Mutating an antibody Fv against a RelE/StbE family toxin

The target is a RelE/StbE family addiction module toxin from the Terrabacteria group: MHKLRINPMATEDLIEIRDYIMKELENPTAAVNVVRKIIESYEQLKEFPMLGVDLSTKVNVQTDFRYLVSGSYIVFYQADNESVSIYRILYARRDYLKILFPNEVDID

The starting antibody Fv is: VH: QVQLQESGAGLVKPSETLSLTCGVAGGSIRLYAWSWIRQPPGKGLEWIGEITLLLPPSYNPSLKSRVTISVDTSKSQFSLKLSSVTAADTAVYYCARLPSPYFYYDDNAYWGQGTLVTVSS VL: DIQMTQSPSILSASVGDRVTITCRASQSVGIYVAWYQQKPGKAPTLVIYDADSLASGVPSRFSGTESGTEFTLTISSLQPDDFATYYCQQYKLGSSTFGQGTKLEIK

Modelled complex:
């Protein structure tokens, strides 16, 4: 199995998702359930690190990011032979390419 | 660089509630799992439970009915309450940041110094 | 409920010896096992995490291995500073359990 590491930025992303659902949508039960589903989706990467889609096939920049979709959220990660690193967890309707590649001008 | 410090009463009467607080310095309390562990004099380590900001706390099944762990992010503290104590609860109590499968991005662990809590009449 | 059975309870050895401590999980815990060193009157310190990863600042004479539900801590050439009590810990999601400990004593 691969070692799973959660980047601090991704942990902050999960907190923001939970806070939004809990506070702005006033639904604490859904907040916990959504967070659990996201965690469960990337837990699979310990056994299947290549389960996600290679992001380089979808964008015009060189990257080794992969991604999984969990409901309305996208989990961006990197994998090598020993480990999986969860980099960001972002709402699918955000301009996440701008967040991931802030120095790139012409990203689809 | 992360430093943890336990505080609270060192003597608790039987049937009352043991209450401890752990102050966290040198790092973000928001991003990790935070644990309580105890060690009765001359005996081994016993995990009490852990808390994160994201999910409900996890507790040792043998203590679950008596234990509450909570976090106060504004004070950078997390706390332990253990109700209905007996002499069997006499131990050194540690707070710690330990390895976790989902909330760990470091190759270190951090422990407080430990505080002895004695349950006695 | 996952139990960690640690052996031996006491291990006597001399400086320079190769020593091995074993911990057996009652069910699969994946790689989620850590090893701690504890000296009298002090808090434990992390030696190994994720079965075989060396904690920061720990000498390379310490190593960990995993085979199914059996986990080992090995010290390749025992030094005076290594006499202590050692604990394994499983931390698979939803619970955690320490082994009973192994006291490593000078022969």
């Amino acid at each position: 199995m691969h070692k799973l590491r959660i980047n601090p930025m991704a942990t902050e992303d999960l907190i923001e998702i939970r806070d939004y659902i809990m506070k702005e949508l006033e639904n604490p039960t859904a907040a916990v359930n959504v967070v659990r589903k996201i965690i469960e989706s990337y837990e699979q990467l310990k056994e299947f690190p290549m389960l996600g889609v290679d992001l380089s096939t979808k964008v015009n920049v060189q990257t080794d990011f992969r991604y999984l979709v969990s409901g309305s959220y996208i989990v961006f990660y990197q994998a090598d032979n020993e480990s999986v690193s969860i980099y960001r967890i972002l709402y699918a309707r955000r301009d996440y390419l701008k967040i991931l590649f802030p120095n790139e001008v012409d990203i689809d | 660089q992360v430093q943890l410090q336990e505080s609270g009463a060192g003597l608790v009467k039987p049937s009352e509630t043991l209450s401890l607080t752990c102050g966290v310095a040198g790092g973000s309390i928001r991003l990790y799992a935070w644990s309580w562990i105890r060690q009765p004099p001359g005996k081994g380590l016993e995990w009490i439970g852990e808390i994160t900001l994201l999910l409900p706390p996890s507790y040792n099944p043998s203590l679950k009915s008596r234990v509450t762990i909570s976090v106060d992010t504004s004070k950078s503290q997390f706390s332990l309450k253990l109700s209905s104590v007996t002499a069997a609860d006499t131990a050194v109590y540690y707070c710690a940041r330990l390895p976790s499968p989902y909330f760990y991005y470091d190759d270190n662990a951090y422990w407080g110094q430990g505080t002895l809590v004695t349950v006695s009449s | 409920d996952i139990q960690m059975t640690q052996s031996p309870s006491i291990l006597s050895a001399s400086v320079g010896d190769r020593v091995t401590i074993t911990c057996r999980a009652s069910q699969s815990v994946g790689i989620y096992v850590a090893w701690y060193q504890q000296k009298p009157g002090k808090a434990p310190t992390l030696v190994i995490y994720d079965a075989d990863s060396l904690a920061s600042g720990v000498p390379s004479r310490f190593s960990g291995t995993e085979s199914g539900t059996e986990f080992t801590l090995t010290i390749s050439s025992l030094q005076p500073d290594d006499f202590a009590t050692y604990y394994c810990q499983q931390y698979k999601l939803g619970s955690s359990t320490f082994g009973q400990g192994t006291k490593l004593e000078i022969k």

Binder residues carry H: for the heavy chain or L: for the light chain, and residues without a prefix belong to the target. Numbering is sequential along each chain, not by an antibody scheme. All structures and binding changes here are computed, not measured.

The site spans helical residues from P8 to R18 and from V32 to K46, the strand from K3 to I6, and the first two residues. At the start, the first two heavy-chain CDR loops cover the area around I15, H:Y102 reaches L4, I39, E43 and K46, and the light chain meets K3 and K46. Each variant is made from and compared with the current lead, initially the starting design.

Q: What does H:Y105F do?

A: It is expected to help, and becomes the current lead. This CDR-H3 residue only grazes R5, with or without its hydroxyl, so the contacts do not explain the gain.

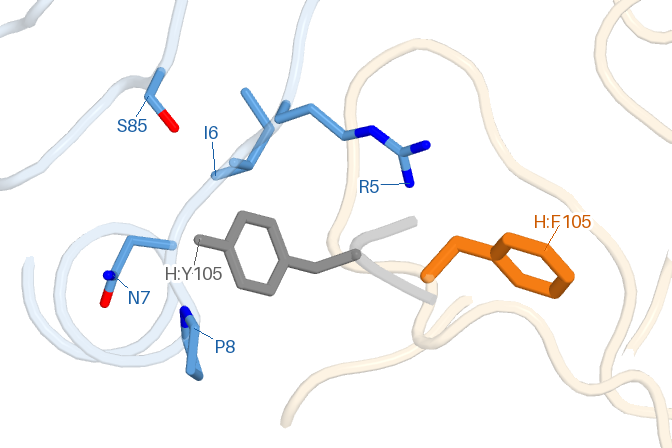
H:Y105F near R5, I6, N7 and P8, with the old side chain gray, the new one orange and target residues blue. Each close-up shows one of several predicted models, with close polar atoms joined by dashes; only those that persist from model to model count as bonds in the text.

Q: How does H:L31A + H:Y104R fare?

A: Predicted affinity is far lower. In the current lead, H:L31 of CDR-H1 rests against T11 and E12, and H:Y104 of CDR-H3 against P8. The variant cannot be placed reliably on the target. Shrinking the leucine or putting a charge beside the nonpolar proline could each spoil the fit, but their effects cannot be separated.

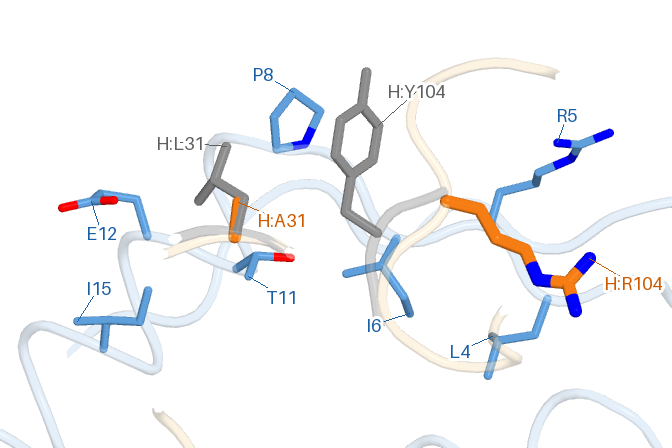
H:L31A + H:Y104R laid onto the earlier design's pose, near R5, P8, T11 and E12.

Q: What follows from H:R30A + L:D52G?

A: Predicted affinity decreases sharply, and the binding pose becomes uncertain. The mutations remove the charges that pair H:R30 in CDR-H1 with E12 and L:D52 in CDR-L2 with K3, along with the arginine stem that lies against I15. Either loss, or both, may be responsible.

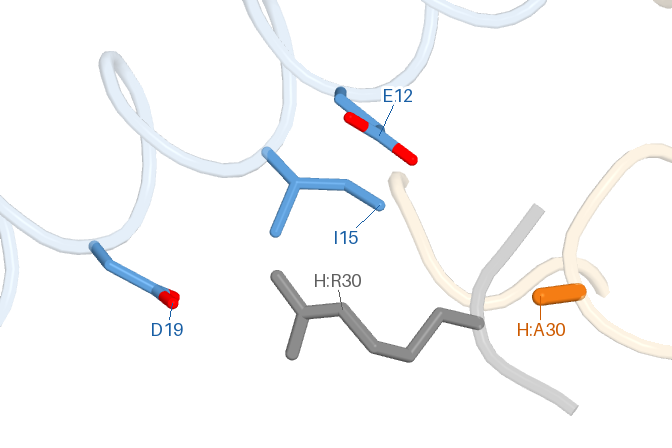
H:R30A with E12, I15 and D19.

Q: What about H:L53F + L:Y49K?

A: The pair is expected to hurt. In CDR-H2, H:F53 keeps the leucine's contact with I15 and backbone hydrogen bond to R18. Framework residue L:Y49 skims R5, whereas the lysine finds no lasting partner and may be repelled by that arginine. Elsewhere, H:Y102 loses its hydrogen bond to E43, H:Y104 leaves P8 and L:I31 leaves K3. New packing of H:F105 on P8 and L:Y32 on K46 apparently does not compensate.

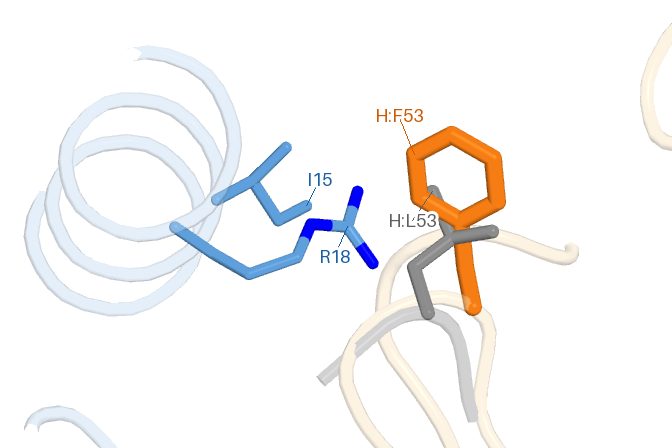
H:L53F beside I15 and R18.

Q: What is the effect of H:L31M?

A: It is predicted to be very harmful. Leucine lies against T11 and E12, while methionine meets P8 instead, and L:Y32 gains packing on K46. Both side chains are hydrophobic, so shape probably matters here, with a compact, branched one fitting the helix better than a long, flexible one.

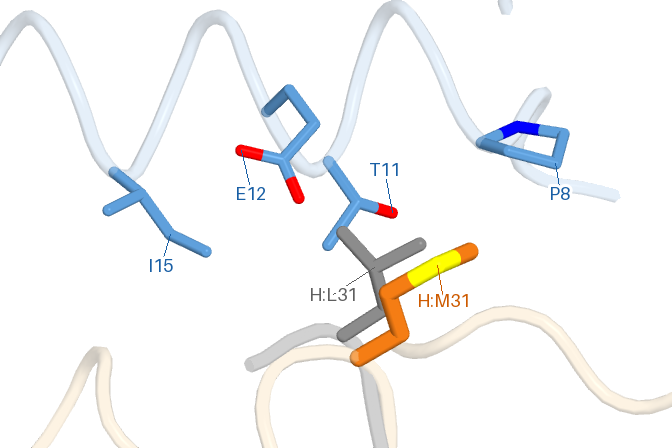
H:L31M among P8, T11, E12 and I15.

Q: How does L:Y32K + L:S53Y compare?

A: Predicted affinity is much lower, and no dependable pose emerges. Beforehand, L:Y32 in CDR-L1 hydrogen bonds to K46, and L:S53 in CDR-L2 to K3. A lysine facing K46 may be repelled, and a tyrosine may be too large for the serine's place, but neither is tested alone.

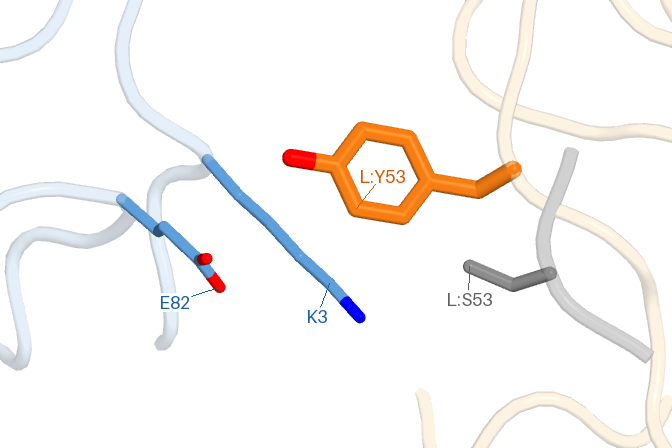
L:S53Y with K3 and E82.

Q: What happens with L:Y32D?

A: Predicted affinity increases, and the mutation joins H:Y105F in the current lead. The tyrosine's hydrogen bond to K46 gives way to a salt bridge. The aspartate also sits near the similarly charged E43, but attraction to the lysine seems to outweigh that cost. This fits the idea that a positive charge is unwelcome at this position.

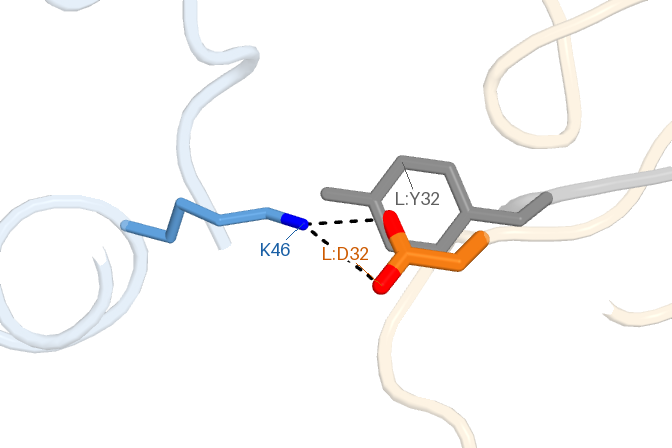
L:Y32D beside K46.

Q: What comes of H:L31I + H:Y102S?

A: Predicted affinity is higher, and both mutations enter the current lead. Isoleucine, also branched, keeps the contacts that leucine has at this stage with P8, T11 and E12. In CDR-H3, serine gives up the tyrosine's packing on I39, retains the backbone hydrogen bond to Y42 and adds a hydrogen bond to E43. H:L55 now settles against I39, perhaps using room freed by the ring. Neither mutation can be credited alone.

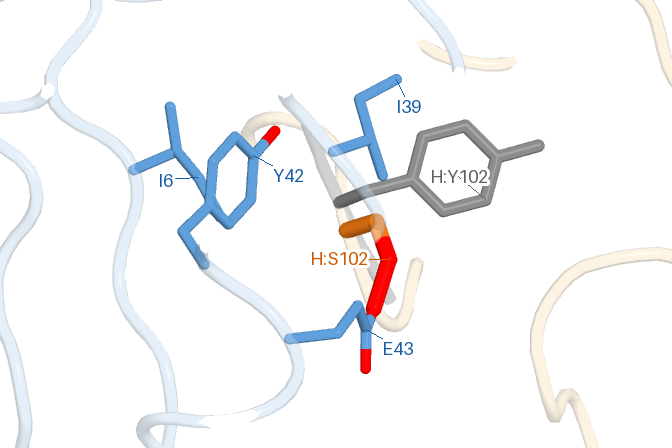
H:Y102S with I6, I39, Y42 and E43.

Q: What does H:L54N change?

A: It is expected to hurt badly. This CDR-H2 leucine sits on a hydrophobic patch formed by L14, I15 and V35, and with asparagine the model finds no convincing pose. A polar amide is probably a poor cover for side chains that offer it no hydrogen bonds.

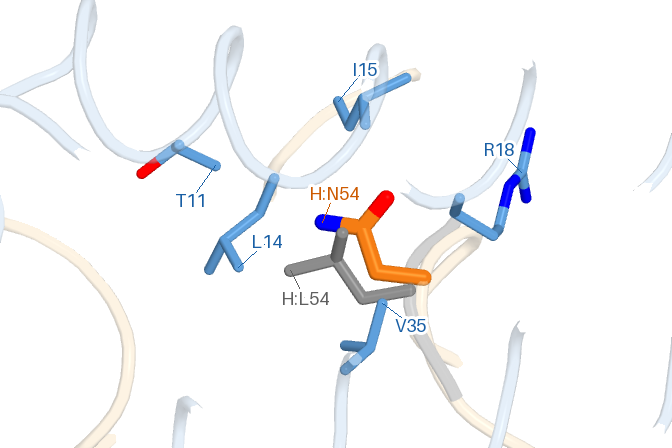
H:L54N laid onto the earlier design's pose, near L14, I15, R18 and V35.

Q: How does H:S102N + H:Y104E turn out?

A: Predicted affinity decreases. Asparagine loses the serine's hydrogen bonds to Y42 and E43 and only brushes its neighbours, while H:F103 comes away from I39. The glutamate still lies against P8. The contacts point toward H:S102N, though a cost from the new charge cannot be excluded.

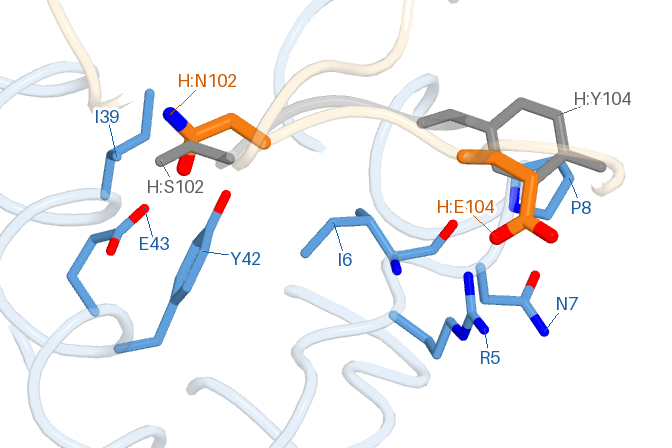
H:S102N + H:Y104E with P8, I39, Y42 and E43.

Q: And H:I31G?

A: It is predicted to be harmful. Isoleucine fits against P8, T11 and E12, whereas glycine makes only faint contact with T11 and I15. Removing the side chain likely leaves this helix face uncovered and may loosen the loop.

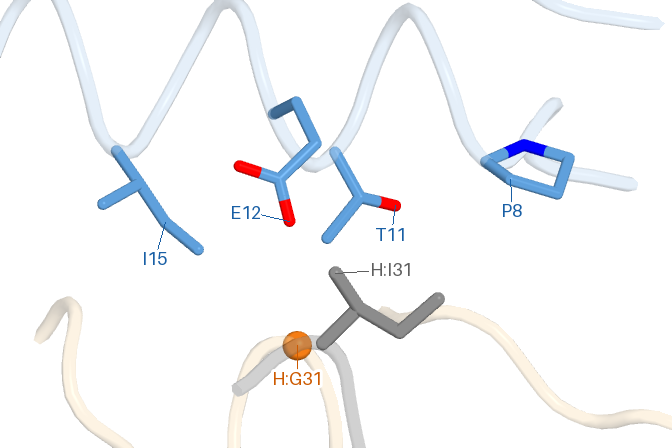
H:I31G near P8, T11, E12 and I15.

Q: What is the result of L:D52W?

A: Predicted affinity is lower. The aspartate's salt bridge with K3 is replaced by a glancing contact from tryptophan. A large neutral ring appears to be no substitute for a negative charge next to this lysine.

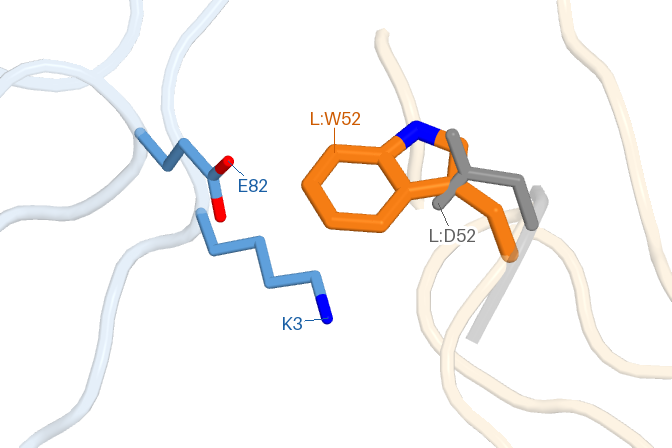
L:D52W with K3 and E82.

Q: Where does H:Y104Q + L:G30F leave the design?

A: The combination is expected to hurt. Glutamine maintains the contact with P8, and phenylalanine in CDR-L1 rests on M1, which glycine hardly reaches. However, L:D50 loses its salt bridge with R5. That loss, or the missing aromatic ring over P8, may outweigh the added packing.

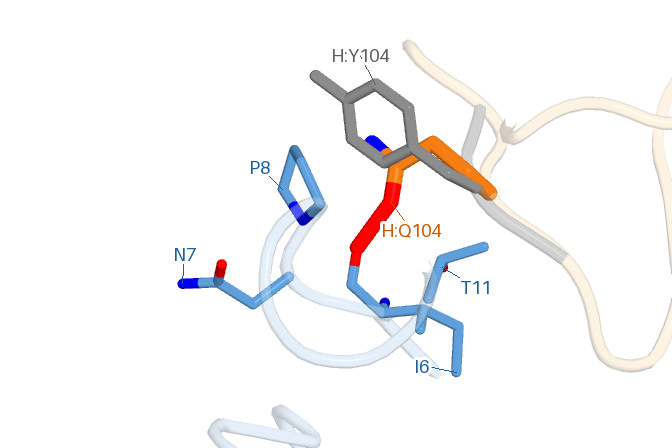
H:Y104Q near I6, N7, P8 and T11.

Q: How does H:L54E fare?

A: Predicted affinity decreases greatly. Glutamate abandons L14, I15 and V35 to pair with R18. H:R30 gains a salt bridge with D19, but H:I31 loses P8, and H:L55 loses R36 and I39. Together with H:L54N, this suggests that the position needs a hydrophobic side chain, and that new charge pairs do not repay the lost packing.

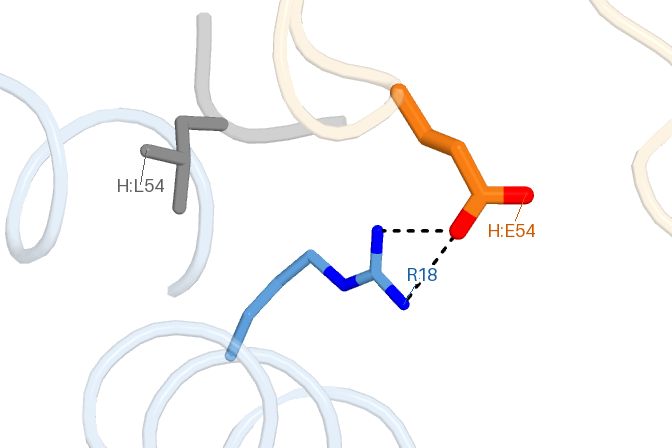
H:L54E beside R18, with the old binder laid onto the new pose.

Q: What does H:N108T do?

A: It is predicted to be harmless but brings no clear gain, so the current lead stays. Neither side chain at this CDR-H3 position keeps a consistent contact with the target, which fits the neutral result.

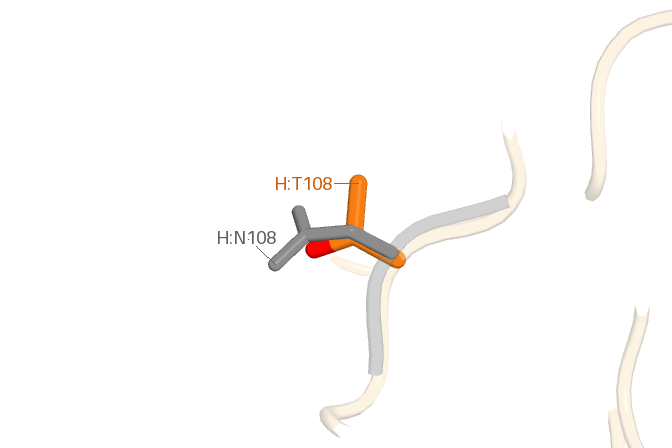
H:N108T, with no target residue close enough to be drawn.

Q: What happens with L:D52Y?

A: Predicted affinity is lower. Tyrosine makes no lasting contact, so the salt bridge with K3 disappears. R5 also changes partners, leaving L:D50 for a salt bridge with H:D107 and a hydrogen bond with L:Y49. As with tryptophan, the missing charge beside K3 is the likely cause.

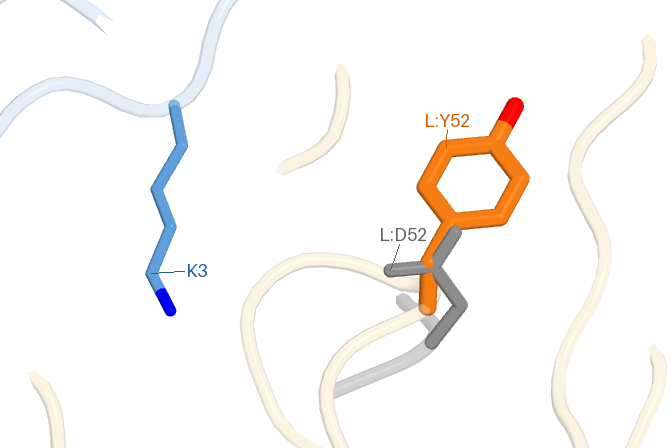
L:D52Y near K3.

Q: What about H:L53F on its own?

A: Predicted affinity is about the same, and the mutation is not kept. Phenylalanine preserves the contact with I15 and the backbone hydrogen bond to R18. H:L54 gains its own backbone bond to R18, while H:L55 slips off I39. This tolerance casts suspicion on L:Y49K in the earlier pair, although the current lead has changed since then.

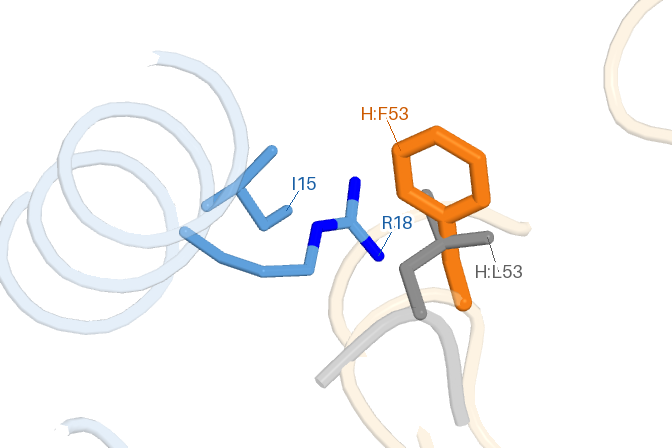
H:L53F with I15 and R18.

Q: How does L:G30L + L:I31M compare?

A: Predicted affinity is essentially unchanged, and the current lead stands. In CDR-L1, leucine reaches M1, K46 and E47 where glycine only skims M1, and methionine trades the isoleucine's contact with K3 for M1. H:Y104 gains N7, but H:L53 loses I15. The gains and losses may simply cancel.

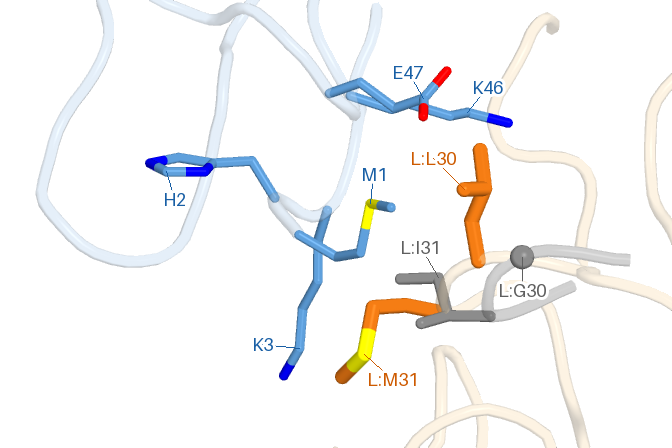
L:G30L + L:I31M with M1, K3, K46 and E47.

The best design overall carries H:L31I + H:Y102S + H:Y105F + L:Y32D. Its predicted affinity is far higher than that of the start, and its interface is modelled with confidence.

Its sequence is: VH: QVQLQESGAGLVKPSETLSLTCGVAGGSIRIYAWSWIRQPPGKGLEWIGEITLLLPPSYNPSLKSRVTISVDTSKSQFSLKLSSVTAADTAVYYCARLPSPSFYFDDNAYWGQGTLVTVSS VL: DIQMTQSPSILSASVGDRVTITCRASQSVGIDVAWYQQKPGKAPTLVIYDADSLASGVPSRFSGTESGTEFTLTISSLQPDDFATYYCQQYKLGSSTFGQGTKLEIK

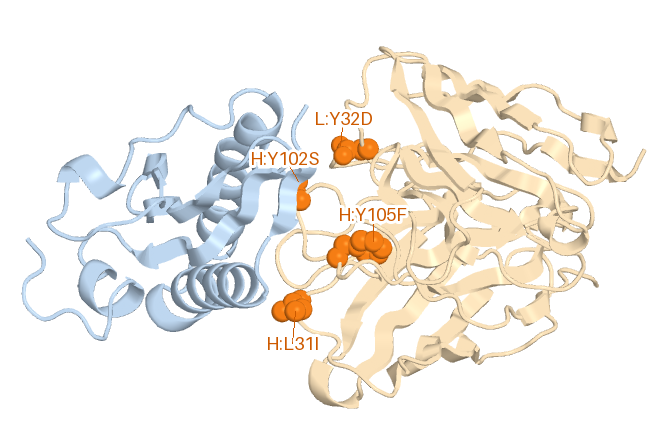
The whole final complex, with the target pale blue, the binder pale orange and side chains that differ from the start as orange spheres.

Q: What does this target want from a binder?

A: The predictions favor hydrophobic cover over the helices. The clearest cases are leucine at H:54, against L14, I15 and V35, and a branched isoleucine or leucine at H:31, against P8, T11 and E12. H:L55, H:P56 and H:F103 extend that cover to V32, R36 and I39, and H:53 accepts leucine or phenylalanine. Phenylalanine is preferred to tyrosine at H:105, for no evident structural reason.

They also favor acidic light-chain residues opposite the target's basic ones: L:D32 at K46, L:D52 at K3 and, on less direct evidence, L:D50 at R5. Paired mutations give more tentative support to H:R30 against E12, a small polar H:S102 beside Y42 and E43, an aromatic H:Y104 over P8, and L:S53 hydrogen bonding to K3.

The predictions argue against polar or charged residues at H:54, glycine or methionine at H:31, aromatic rings in place of L:D52, and probably lysines facing K46 or R5. Extra packing around M1 brings no net predicted benefit in the variants tried, each of which gives up an existing contact elsewhere.